# A nanobody against barstar

The target was barstar from Zymobacter, an inhibitor of the ribonuclease barnase. The site was a mostly helical surface mixing acidic and hydrophobic side chains.

Target sequence: MQIPIDGQQIHSFDDFFQQCATALGDEVTWCHDLDGLHELLVTGLPKATTLVWASAATSRAALGDEQYLELVDVLENAVHVQRRFGWAGAFAYQLA

Starting nanobody: QVQLVESGGGLVQPGGSLRLSCVDSRSISSAYSPNWYRQAPGKERELVAALFKSGRTAYADSVKGRFTISRDNAKNTVYLQMRDLKPEDTAVYYCNLQLSYRGPGSPWGQGTQVTVSS

The predicted pose of the binder on its target:
């Protein structure tokens, strides 16, 4: 499964959460902060899910460096947690 | 300072069960997400089980279906129920409390030894 993120429409954490929810369906409404996003990425995804963040540089400009790096840290940490669990079809992400 | 005491380990035959406990001498807040790790001699410490703030749980594939993480906030205790134990489960088991995905967890305790041998 692929979660497409349109980086031109990311101006806040909530924009990021909403695009994840849209890709995963309306039932994913519990993600309201970075800890919730982290939990979603670790436990709430189909196997072999890849998040593709298109135009990530545009998002960085709109969010600012601090918020952008916080989102990237959540994505990276989720990858590491899934790897430490040893799960097949682990979560991956791409910055484009 | 948060100090965690793990207990409940021991020597058990393959197929046996143990329940590990992790007690915070001060207080374990529901704001923390408890994890269990284990470390066999000469190996890296590995993540075994996690309990998230939502109540969702996650397990390493090697223990899924055999281990259950839970907590009792009234007793400030986190548990790891282990069933159908195998020799490869032999390790020192540690609990850790996470407030956030980013921060370091609580300081490591001494752990509790689990030995599975026939």
């Amino acid at each position: 499964m692929q979660i497409p993120i349109d980086g031109q429409q990311i101006h806040s954490f909530d924009d990021f959460f909403q695009q994840c929810a849209t890709a995963l369906g309306d039932e994913v409404t519990w993600c309201h902060d970075l800890d919730g996003l982290h939990e979603l990425l670790v436990t709430g995804l189909p196997k072999a899910t890849t998040l593709v963040w298109a135009s990530a540089a545009t998002s960085r400009a709109a969010l600012g460096d601090e918020q952008y790096l916080e989102l990237v840290d959540v994505l990276e940490n989720a990858v590491h947690v899934q790897r430490r669990f040893g799960w097949a079809g682990a979560f991956a992400y791409q910055l484009a | 300072q948060v100090q965690l005491v793990e207990s409940g380990g021991g020597l058990v035959q393959p197929g046996g069960s143990l329940r590990l406990s992790c007690v915070d001498s001060r207080s374990i807040s529901s704001a923390y997400s408890p994890n269990w790790y284990r470390q066999a001699p000469g190996k890296e410490r590995e993540l075994v089980a996690a309990l998230f703030k939502s109540g969702r749980t996650a397990y390493a594939d090697s223990v899924k279906g055999r281990f259950t993480i839970s907590r009792d906030n009234a007793k400030n205790t986190v548990y790891l129920q282990m069933r159908d134990l195998k020799p490869e489960d032999t390790a020192v088991y540690y609990c850790n409390l996470q407030l956030s995905y980013r921060g370091p967890g609580s300081p490591w305790g001494q752990g509790t030894q689990v030995t599975v041998s026939s």

Residues are numbered sequentially along each chain, without an antibody numbering scheme. All structures and binding outcomes were computed, and none was tested by experiment. Each mutant was built from the working design, the best so far, and compared with it.

## CDR2 and the aromatic contacts

R56->Y in CDR2 came out far behind in the prediction. The arginine had rested against target W30, and the mutant had no reliable pose. A rigid ring may have fitted poorly where a flexible chain could adjust.

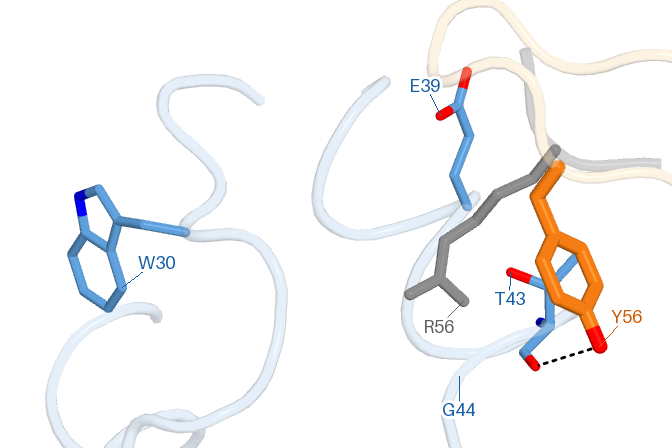
R56->Y near target W30, E39 and T43, with the old side chain gray, the new one orange and target residues blue. The close-ups each come from a single predicted structure, whose polar contacts are dashed; the description keeps to bonds found in a majority of the models.

F52->L in CDR2, paired with Y101->L in CDR3, lowered predicted affinity. Binder F52 had covered target E39, V42 and T43, whereas leucine reached only E39. Binder Y101 had stretched across target L34, D35, H38, D73, V74 and N77, and its replacement kept just H38 and V74. Lost aromatic surface was a plausible cause, though the two effects could not be separated.

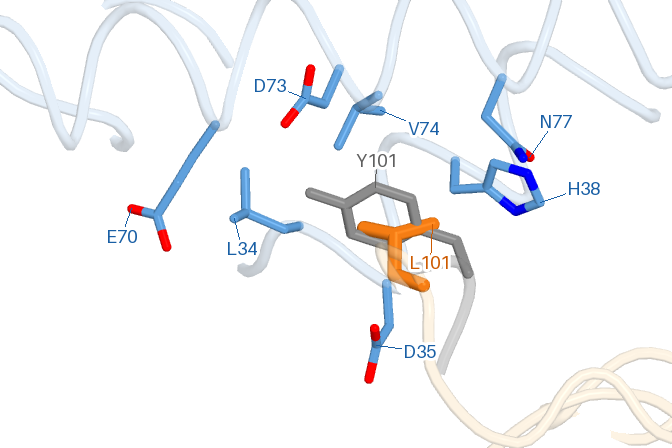
Y101->L near target D35, H38, V74 and N77.

The mutant with A58->L in CDR2 and Q98->L in CDR3 came out behind in the prediction. Binder A58 had nestled against target F85 and W87, while binder Q98 had no lasting contact. No dependable pose emerged, but leucine may have been too large beside those rings.

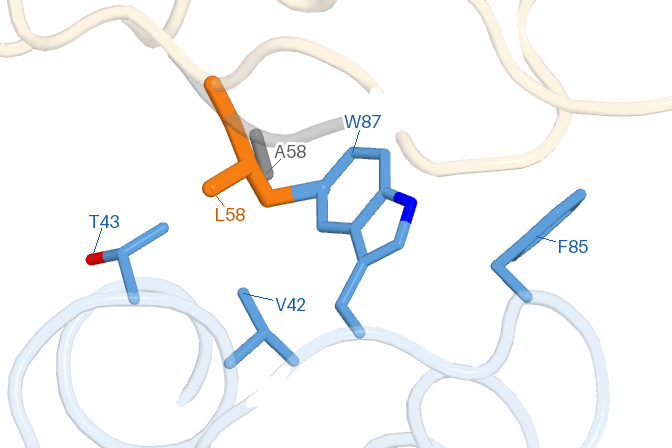
A58->L beside target F85 and W87.

Combining A58->L with Y101->G also gave lower predicted affinity. The placement was again uncertain. Besides any crowding at target F85 and W87, glycine removed the ring that had lain across the target's helices, so either change could have been responsible.

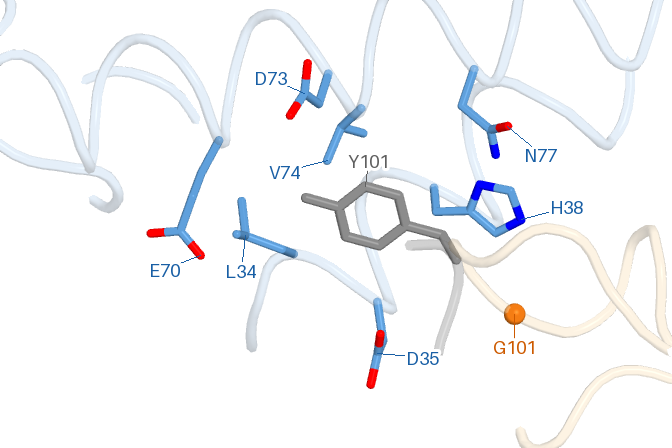
Y101->G near target L34, H38, D73 and V74.

## CDR1, CDR3 and the charged contacts

With P34->L in CDR1 and Q98->E in CDR3, predicted affinity was higher, and this mutant became the working design. Neither position touched the target steadily, before or after. Elsewhere, binder Y32 settled against target D35 and hydrogen-bonded to its backbone and to H38, while binder K53 lost its salt bridge to D35. Replacing proline may have let CDR1 rearrange, but neither substitution was tested alone.

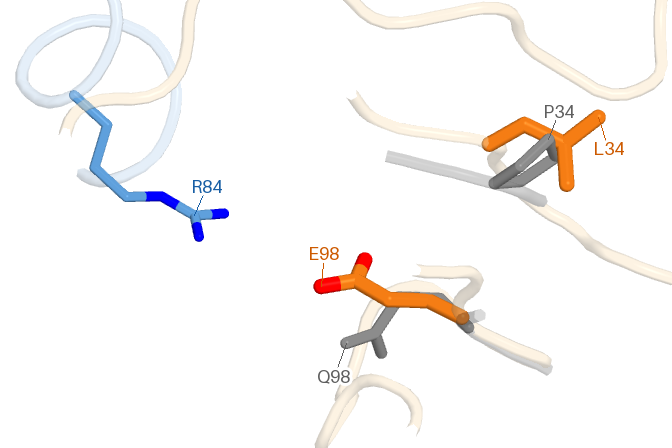
Q98->E and P34->L, with target R84.

R56->L together with R102->K in CDR3 fell behind in the prediction. Binder R56 had by then been lying against target E39 and T43, and leucine retained only T43. Binder R102 had formed salt bridges with target E70 and D73, whereas lysine merely grazed E70. Both changes plausibly made a poorer match to the acidic surface.

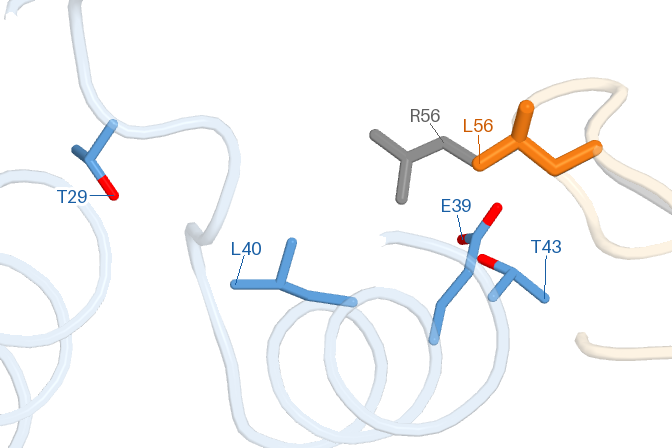
R56->L near target E39, L40 and T43.

Predicted affinity was much lower for F52->I with K53->R, both in CDR2. The phenylalanine had covered target E39, V42 and T43, while the lysine only brushed E39. The mutant could not be placed with confidence, leaving the loss of the flat ring a possible but unproven cause.

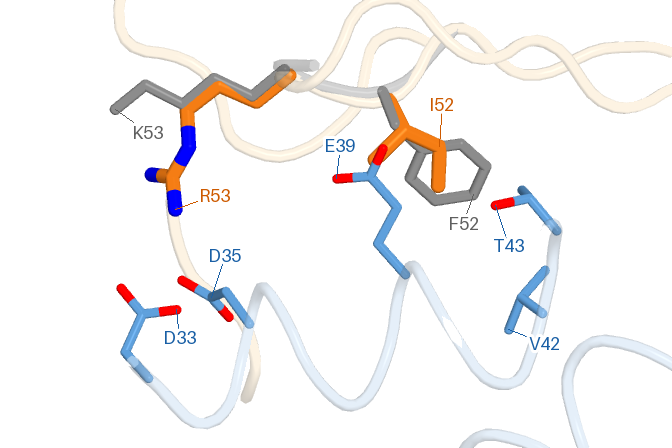
F52->I and K53->R laid onto the earlier design's pose, near target D35, E39, V42 and T43.

K53->H alone came out about level in the prediction and was not kept. The lysine's faint touch on target E39 disappeared, and histidine found no steady partner, suggesting that the position contributed little in this design.

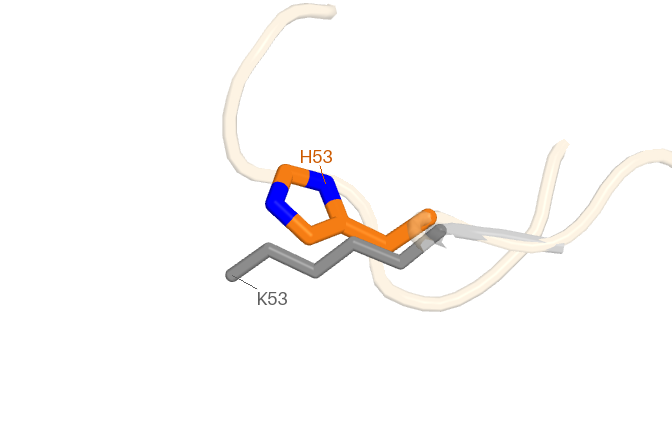
K53->H, with no target residue close enough to be drawn.

A58->H with S100->K in CDR3 finished far behind in the prediction. The alanine had sat against target F85 and W87, and the serine had skimmed target D35. As with the other mutants that enlarged binder position 58, no credible pose resulted. This pointed to limited room, although each also carried a second substitution.

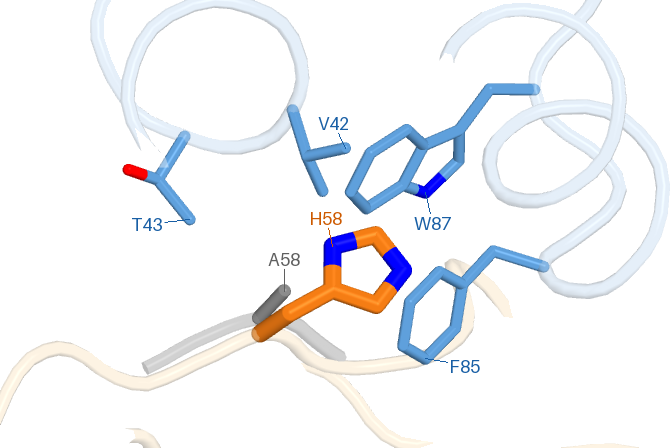
A58->H laid onto the earlier design's pose, beside target F85 and W87.

## The loop margins

T57->G in CDR2 with P104->R in CDR3 came out ahead in the prediction, and both were carried forward. The threonine had only just reached target T43, and the proline and both new residues had no steady contact. However, binder A50 regained its packing on target F85, binder K53 recovered its salt bridge to target D35, and binder Y101 hydrogen-bonded to that same aspartate. Binder Y32 gave up its hydrogen bonds to target D35, H38 and E39. The benefit seemed indirect, perhaps arising from altered loop shape.

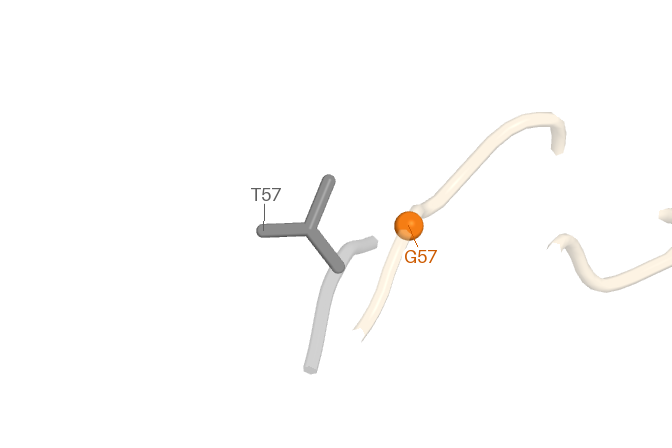
T57->G, with no target residue near enough to be shown.

L99->G in CDR3 raised predicted affinity and joined the working design. The leucine had made no steady contact, and glycine scarcely touched target N77, but the binder's tyrosines rearranged. Y32 gained a hydrogen bond to target D73 and packing on V74 and N77. Y101 left target D35 and H38 and lay along L69, E70 and D73. Binder R56 also lost its packing on target T43. A smaller, more flexible residue may have allowed this new fit.

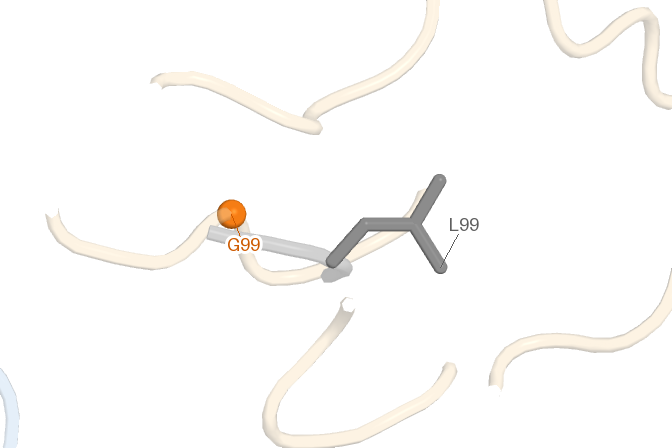
L99->G with the old binder laid onto the new pose and no target residue close enough to be drawn.

## Around target E39 and the neighboring helix

Predicted affinity dropped with S54->R in CDR2. The serine had hydrogen-bonded to target E39, while the arginine packed against target W30 and E39 and bonded to E39 through its own backbone. Binder R56 regained target T43 but lost its salt bridge to E39. The extra positive charge apparently disturbed an existing pairing without supplying a new one.

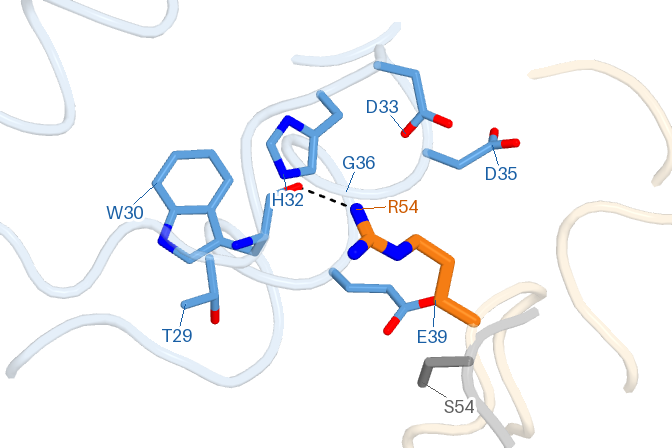
S54->R near target W30, D35 and E39.

A31->Y in CDR1 with F52->Y came out behind in the prediction. The alanine had grazed target D35, and its replacement found no stable contact. At binder position 52, tyrosine kept target E39, V42 and T43 but lost H38. The pose shifted, and binder Y32 returned from target D73, V74 and N77 to D35 and H38. That shift may have been the cost, but it could not be assigned to either substitution.

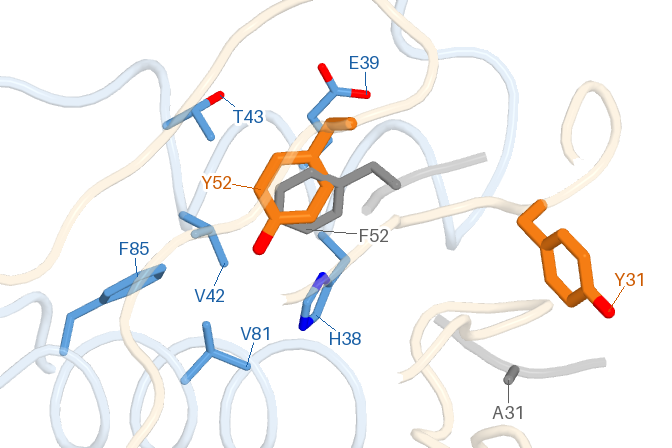
F52->Y and A31->Y, with target H38, E39, V42 and T43.

R56->S left predicted affinity essentially unchanged, so the arginine stayed. A hydrogen bond to target E39 replaced the salt bridge, and framework Y37 lost its hydrogen bond to target R84. A small polar group seemed sufficient here, without a positive charge.

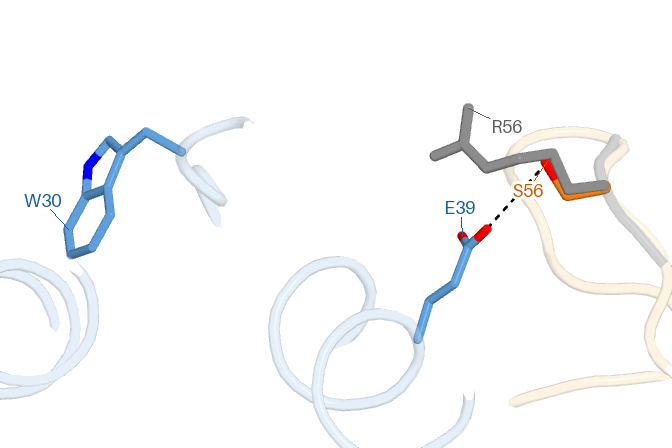
R56->S near target W30 and E39.

The prediction put S54->G with Y101->F far behind. Glycine could bond to target E39 only through its backbone. The ring at binder position 101 moved from target L69, E70 and D73 to a patch spanning L34, D35, H38, D73, V74 and N77. Binder Y32 lost target D73 and V74, gaining a hydrogen bond to N77 as binder E98 lost one. Both substitutions removed a hydroxyl, and the phenylalanine's broader contact apparently did not make up for the disruption.

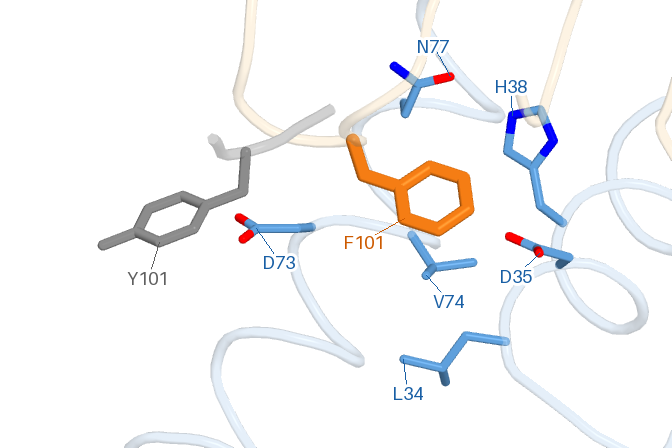
Y101->F with the old binder laid onto the new pose, near target L34, H38, D73 and V74.

Y32->V in CDR1 with Y101->H gave much lower predicted affinity. Binder Y32 had packed against target H38, V74 and N77 and hydrogen-bonded to D73 and the V74 backbone, whereas valine touched only H38. Histidine left the Y101 site to contact target L34, V74 and D35, and binder E98 lost its packing on target N77 and V81. The smaller side chains seemed unable to reproduce the tyrosines' coverage of this helix.

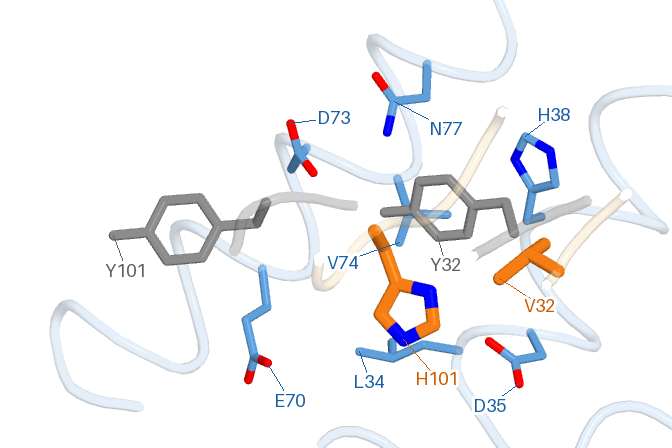
Y32->V and Y101->H near target D35, H38, D73 and V74.

## The whole interface

The best design carried P34->L, T57->G, Q98->E, L99->G and P104->R. It came out far ahead of the start in the prediction, with a confidently modelled interface.

Final nanobody: QVQLVESGGGLVQPGGSLRLSCVDSRSISSAYSLNWYRQAPGKERELVAALFKSGRGAYADSVKGRFTISRDNAKNTVYLQMRDLKPEDTAVYYCNLEGSYRGRGSPWGQGTQVTVSS

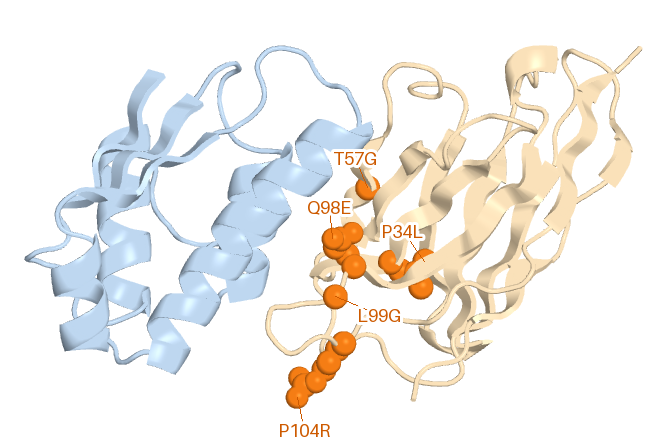
The final complex, with the target pale blue, the binder pale orange and side chains that differ from the start as orange spheres.

The predictions favored aromatic coverage of the target's helices, with binder F52 over target H38, E39, V42 and T43, binder Y32 at target D73, V74 and N77, and binder Y101 along target L69, E70 and D73. Target F85 and W87 appeared to suit a small alanine at binder position 58, with binder L47 and A50 also against F85.

Polar partners completed the modelled interface. Target E39 took binder S54 and either arginine or serine at position 56. Binder K53 paired with target D35, R102 with target E66, and E98 with target R84. Glycine was favored at binder position 99, where it hardly touched the target.

The predictions argued against tyrosine at binder position 56 and arginine at 54. On the weaker evidence of paired substitutions, they also discouraged enlarging A58 or replacing the rings at binder positions 32, 52 and 101.